The surface this nanobody covers on bacterial thioredoxin centres on a beta strand and the helices beside it, where hydrophobic side chains lie among polar and charged ones. Every structure and binding effect here is computed rather than measured.

The target reads: MATTNLTKENFGSTIEGTDVVLVDFWASWCGPCRRFGPIFEEASGRHDGVVFGKVDTEAEQDLAFALDIQSIPTIMAFRAGVLVFRHSGLLNGAQVDDLVKQVKELDPEKLKEKVREGSAD

The starting binder, our first lead, reads: EVQLLESGGGEVQPGGSLRLSCAASGFTIRLSAMSWYRQAPGKQREWVSVINVFGITIYAESVKGRFTISRDNAKNTLYLQMSSLRAEDTAVYYCARSWIYGGGSDIDSWGQGTLVTVKP

This is the structural model for those sequences.
Amino acid sequence: MATTNLTKENFGSTIEGTDVVLVDFWASWCGPCRRFGPIFEEASGRHDGVVFGKVDTEAEQDLAFALDIQSIPTIMAFRAGVLVFRHSGLLNGAQVDDLVKQVKELDPEKLKEKVREGSAD
Amino acid sequence: EVQLLESGGGEVQPGGSLRLSCAASGFTIRLSAMSWYRQAPGKQREWVSVINVFGITIYAESVKGRFTISRDNAKNTLYLQMSSLRAEDTAVYYCARSWIYGGGSDIDSWGQGTLVTVKP
């Protein structure tokens, strides 16, 4: 059971280097974030091979701005380096587990095709 | 211009089923994240479910296992299949466009709502 602190220095390499990454964007002043933190930490112990990253938005204001974080908590999920899910609001442990399952089921090659279609625009 | 028009609401007995529809115009629902919200009398609007461009679905705990979100890209229409309805499901149901990958505070468009009443 372990989460990883993500910063602007390691965010990109973590996302690109891991098949499935979930990210919790949080701040210490955020009450709902304090409730979500333990849920996210416990979920990290249930999903081998998945990186559960935490971004302190107060410490990483430039990263939060670049990712257009407008409210917290925000959870993001990445599959093979592609952002595939973003949700602003609190999730429970079962919802996090279900999200991980669905993200793992996505075909990386189809995601790369969808990204290329969007980029061609 | 973006328009969302909900339909399919009505009165139903407890344990019953309804299918809500949300006809979308001015954008392609396949390329957007779409959500359902509801607002019971005297309560805050609450999130019900989301489906995003990748087909990921998440449900509020109160409706999980009873409601199913789906879409028909050919008809540009979002659906909410509701079953095992309870009195606490009585609310005005709104569809919403979640602009990028999911709902929450990044909703940019709302429908007018359709009323679902589950008789006690």

Numbering is sequential along each chain, and all mutations are in the binder.

Does F54->L make the nanobody a weaker binder? Yes, weaker by prediction. In CDR2, F54 rests against the target's V84, L106, L111 and K114. Leucine gives no reliable pose, which suggests that this largely hydrophobic patch needs the broader ring.

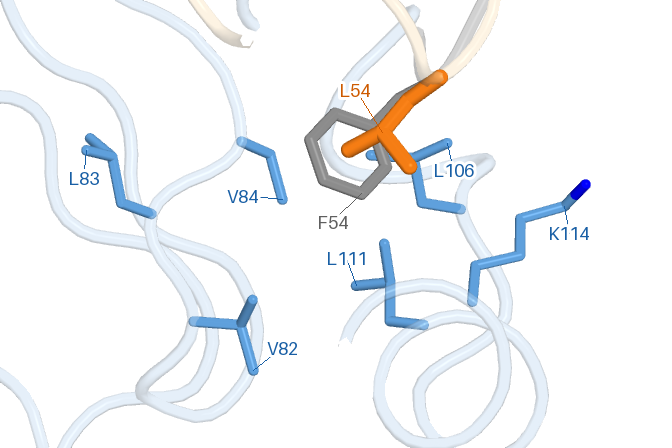
F54->L, with the old side chain gray, the new one orange, and target residues including V84, L106 and L111 blue. Dashes in these pictures mark polar contacts in a single prediction; the text follows the consensus of the predictions, so the two can differ.

What does V50->I/Y59->E/Y101->R do to the interaction? It greatly loosens the modelled interaction. In the current lead, V50 grazes target F85, the Y59 backbone hydrogen-bonds to target Q95, and Y101 of CDR3 lies along the target strand from L83 to R86. Two new charges may suit this surface poorly, but the variant cannot be placed with confidence.

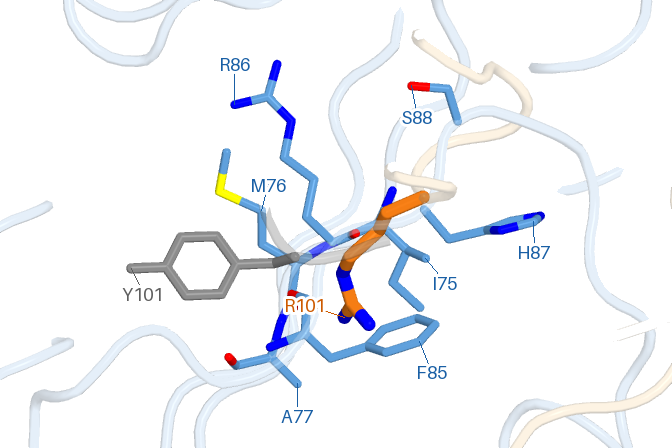
Y101->R, overlaid on the earlier pose near target F85, R86 and H87.

Can you tell me whether F54->E improves or worsens binding? It is predicted to worsen it. No dependable pose emerges, plausibly because a carboxylate is costly to bury where the ring meets the target's valine and leucines.

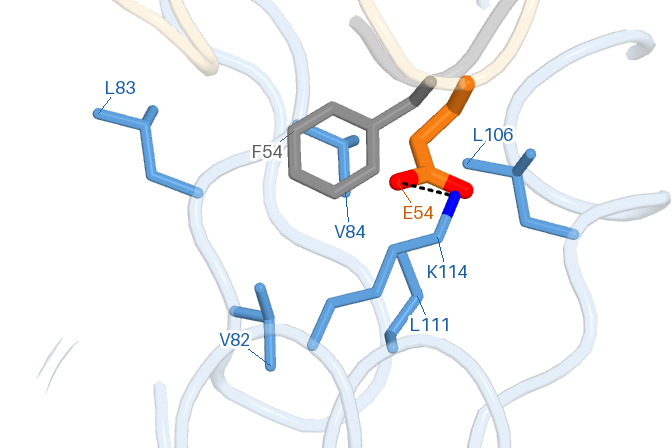
F54->E beside target V84, L106, L111 and K114.

Does T57->D/Y101->L/G104->N weaken binding? Yes, computed binding is weaker. Beforehand, the T57 backbone bonds to target Q102, Y101 covers the strand, and G104 brushes target S88. Afterwards the pose is uncertain, and no single mutation can take the blame.

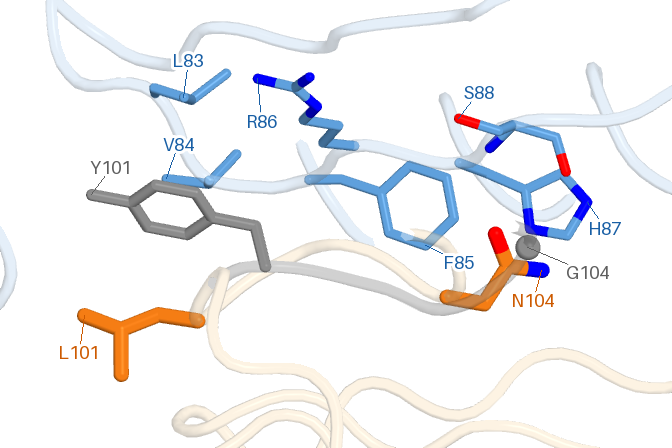
Y101->L/G104->N, overlaid on the earlier pose along target L83 to S88.

Can you say what N52->D/Y101->I does to the interaction? It loosens it in the prediction, leaving no trustworthy pose. N52 hydrogen-bonds to the backbone of target V84. Aspartate lacks its donor group, and isoleucine lacks the flat face of Y101, so either change could matter.

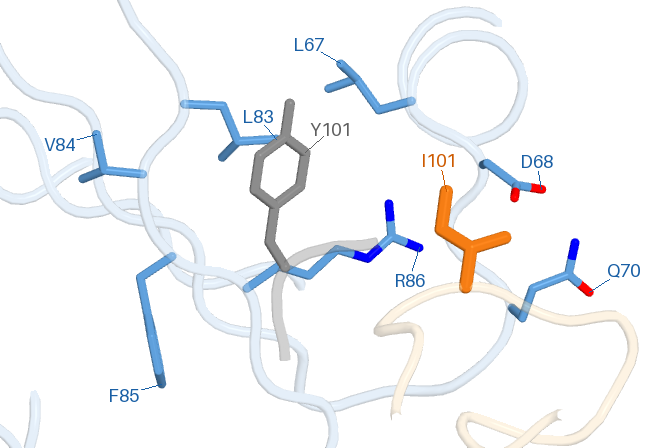
Y101->I, overlaid on the earlier pose near target L83, V84 and R86.

Does G55->S/G104->H improve or worsen binding? It worsens modelled binding. These glycines only skim target Q102 and S88, respectively, and the variant has no settled pose. The contacts explain little, though the loops may need glycine's flexibility or small size.

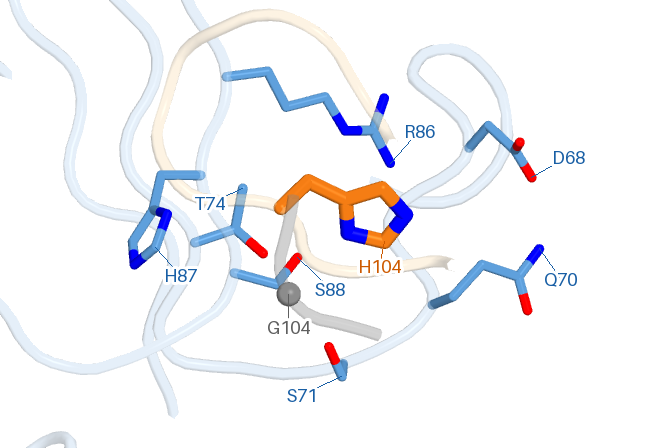
G104->H, overlaid on the earlier pose near target R86, H87 and S88.

Is the binder weaker with I100->H/S105->D? No, it is predicted to be stronger, and this becomes the current lead. In CDR3, I100 has no lasting contact, whereas histidine leans on target L83 and R86. Position 105 trades a hydrogen bond to target S71 for one to S88. Binder Y101 swaps packing on target L83 for a bond to its backbone, and binder G104 gains a backbone bond with target R86. Together, the mutations seem to seat the loop better along the strand.

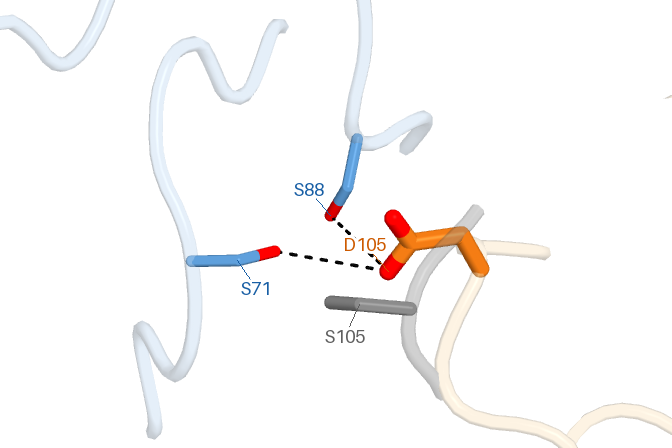
S105->D with target S71 and S88.

What happens to the interaction with L31->I/F54->V/D106->E? It is computed to loosen. Position 31 in CDR1 lets go of target G118 and D121, while the small valine meets target L106 but loses K114 and V115. E106 gains a salt bridge to target R86, yet binder H100 loses its packing and G104 its backbone bond. One new ion pair apparently cannot cover these losses.

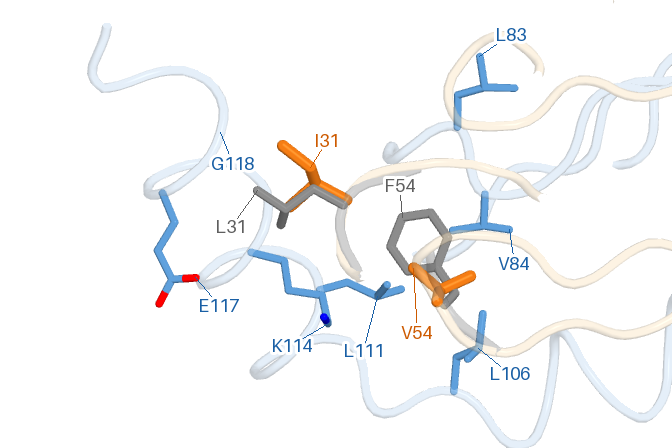
L31->I/F54->V with target V84, L111, K114 and G118.

Would you expect Y59->N/G103->W to help or hurt? It hurts predicted binding badly, and no credible pose remains. Y59 holds target Q95 through its backbone, and G103 sits lightly against target R86, where tryptophan may be too bulky.

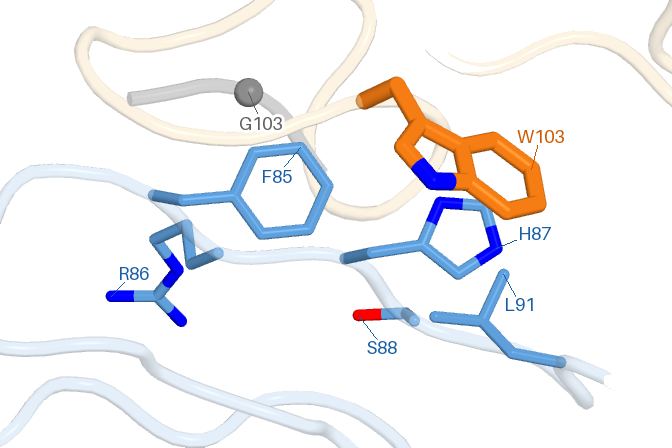
G103->W, overlaid on the earlier pose near target R86, H87 and L91.

Does F54->L/W99->K/Y101->P make a weaker binder? Yes, the model says weaker. Leucine keeps target V84 and L111 but loses K114 and V115. In CDR3, position 99 exchanges packing against target D68 and R86 for a salt bridge to D68. Proline gives up the tyrosine's bond to target L83 and its contact with V115. The two lost rings at 54 and 101 may outweigh the bridge.

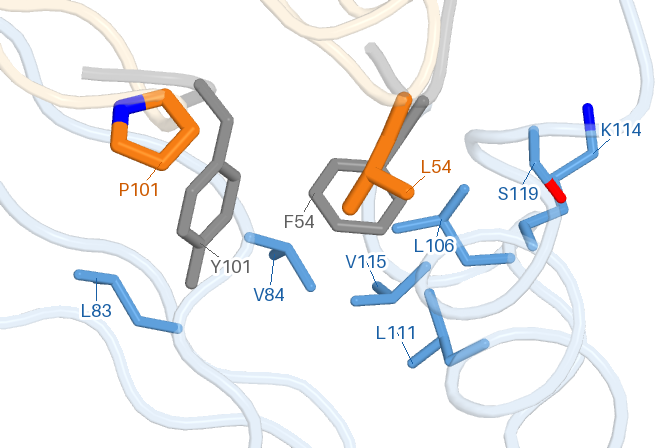
F54->L/Y101->P with target L83, V84, L111 and V115.

What does R30->Y/G55->L do to the interaction? It sharply loosens the computed interaction, and the pose becomes unreliable. Tyrosine cannot reproduce the salt bridge from R30 in CDR1 to target E117, and leucine may crowd the loop near target Q102.

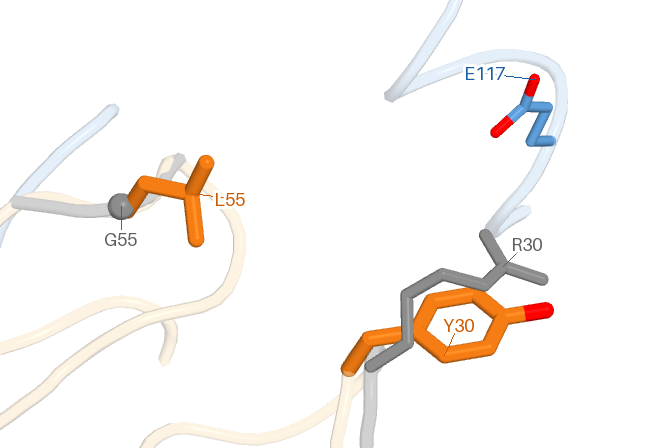
R30->Y/G55->L with target E117.

Can you tell me whether L31->K/G55->D/Y59->S improves or worsens binding? It greatly improves predicted binding, and all three mutations join the current lead. Position 31 shifts from target G118 and D121 to E117 and D121, an acidic pair that should suit lysine. D55 still only grazes target Q102, and S59 keeps the backbone bond to target Q95. Such modest changes do not fully explain so large a gain.

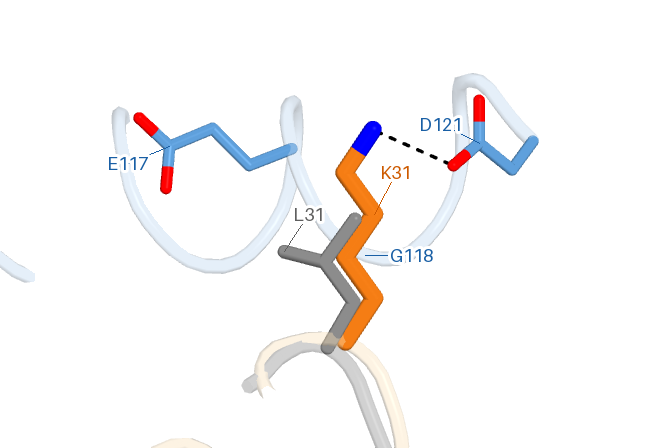
L31->K with target E117, G118 and D121.

Does I56->Y/G102->A/D106->S weaken binding? Yes, severely in the model. In CDR2, tyrosine leaves target V84, reaches L99 and bonds to D98, while binder I58 loses its hold on that same L99. Alanine keeps the backbone bond to target R86 and adds strand packing, and serine bonds to target D68. The added contacts do not explain the decline, though tyrosine may disturb the fit of CDR2.

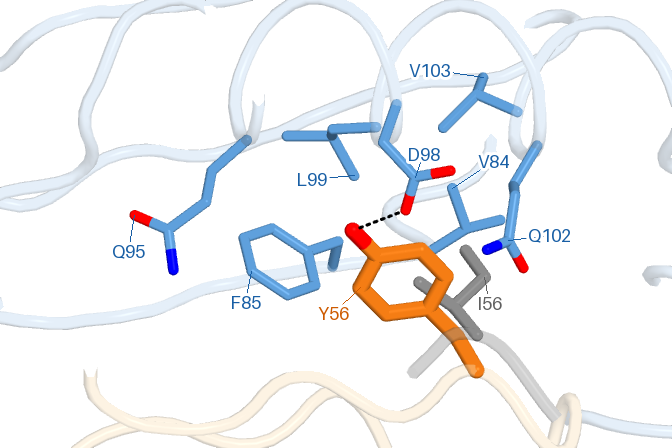
I56->Y among target F85, D98, L99 and Q102.

Can you say how G102->L/D105->E affects the interaction? The predicted interaction is far looser. Leucine touches target L83 and V84, but binder positions 101, 102 and 104 all lose their bonds to the strand's backbone. Glutamate retains a bond to target S71 but no longer rests on S88. Side-chain packing appears a poor substitute for backbone pairing.

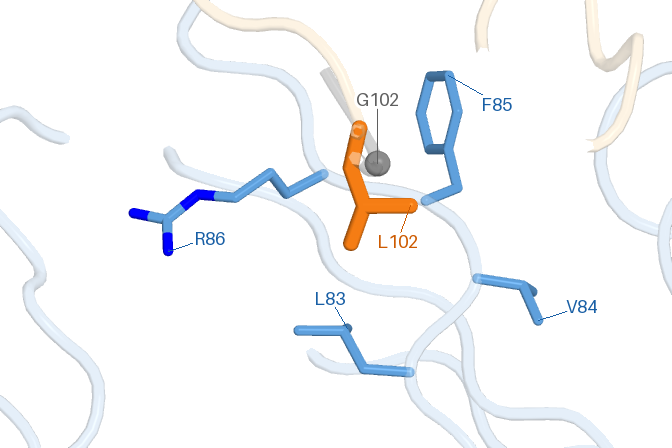
G102->L along target L83, V84, F85 and R86.

Is binding better or worse with F54->Y/I58->V? Much worse, as computed. Tyrosine loses target L106 and V115, perhaps because its hydroxyl suits that oily patch poorly, and the shorter valine keeps target F85 but misses L99. Binder R30 and K31 also part from target E117.

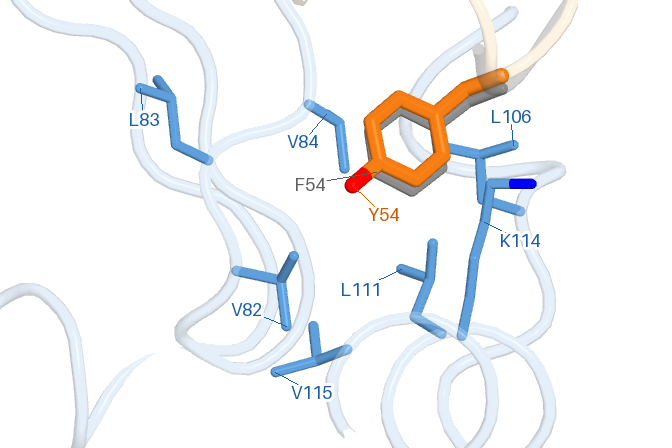
F54->Y among target V84, L106, L111 and V115.

Does S59->R/G103->A make the binder weaker? Yes, far weaker by prediction. Arginine preserves the backbone bond to target Q95, and alanine merely brushes target R86 to S88. Elsewhere, despite some new contacts, binder K31 loses target E117 and binder Y101 loses its bond to target L83, so the harm may be indirect.

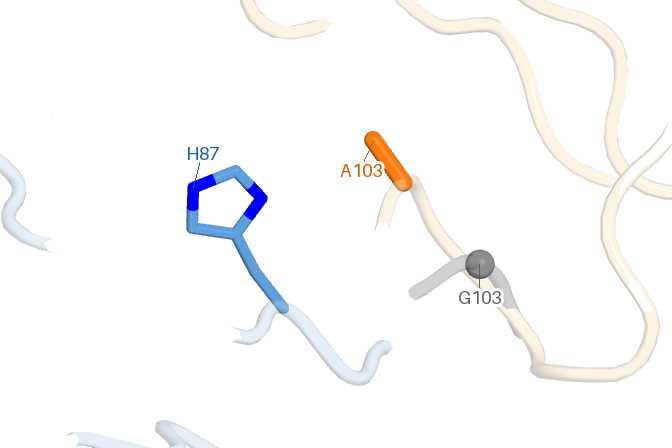
G103->A near target H87, with the old binder overlaid on the new pose.

What does I56->Y/G103->D do to the interaction? It loosens the modelled interaction drastically, with no convincing pose. I56 nestles against target V84, F85 and Q102, and G103 lies beside target R86. Both sites may lack room, though neither is tested alone.

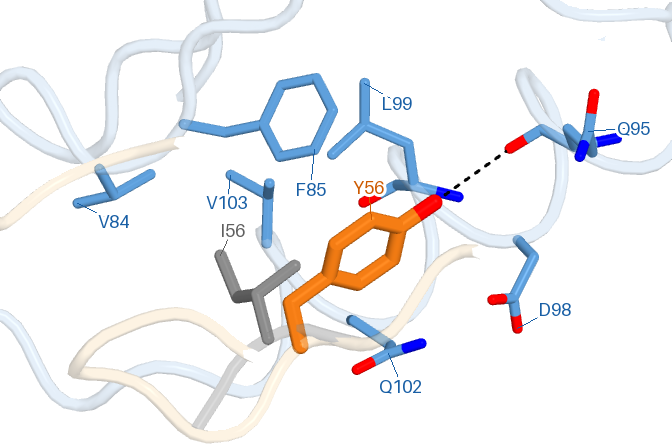
I56->Y with target V84, F85, L99 and Q102.

Can you tell me whether W99->K improves or worsens binding? It improves predicted binding, and the mutation is kept. In the current lead, tryptophan hardly reaches target D68, whereas lysine forms a salt bridge with it. Binder H100 also bonds to D68, leaving target L83 to binder Y101. The benefit of this charge pairing was probably masked earlier by F54->L/Y101->P.

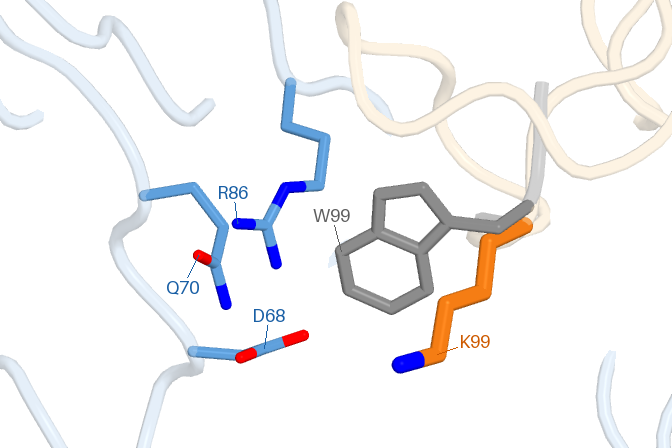
W99->K with target D68, Q70 and R86.

The best design carries L31->K/G55->D/Y59->S/W99->K/I100->H/S105->D and has a confidently modelled interface, with predicted binding far better than at the start.

Its sequence is: EVQLLESGGGEVQPGGSLRLSCAASGFTIRKSAMSWYRQAPGKQREWVSVINVFDITISAESVKGRFTISRDNAKNTLYLQMSSLRAEDTAVYYCARSKHYGGGDDIDSWGQGTLVTVKP

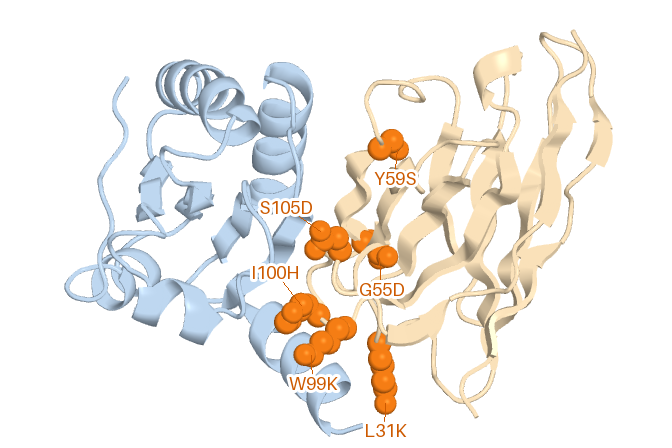
The final complex, with the target pale blue, the binder pale orange and the mutated side chains as orange spheres.

So what does this target want? The predictions favor a hydrophobic CDR2, with phenylalanine at 54 and isoleucines at 56 and 58 covering target V84, F85 and the adjoining helices. They favor a CDR3 that follows the strand, with histidine at 100, tyrosine at 101 and glycines from 102 to 104, pairing backbone to backbone with target R86. Around this core they favor positive side chains at 30 and 31 near target E117, lysine at 99 for target D68, and aspartate at 105 for target S71 and S88. Aspartate at 55 and serine at 59 fit too, though of all the retained mutations only lysine 99 is tested alone. The predictions argue against shrinking or charging position 54 and, on the evidence of combined mutations, against replacing Y101 or adding bulk at 56 or in the glycine run.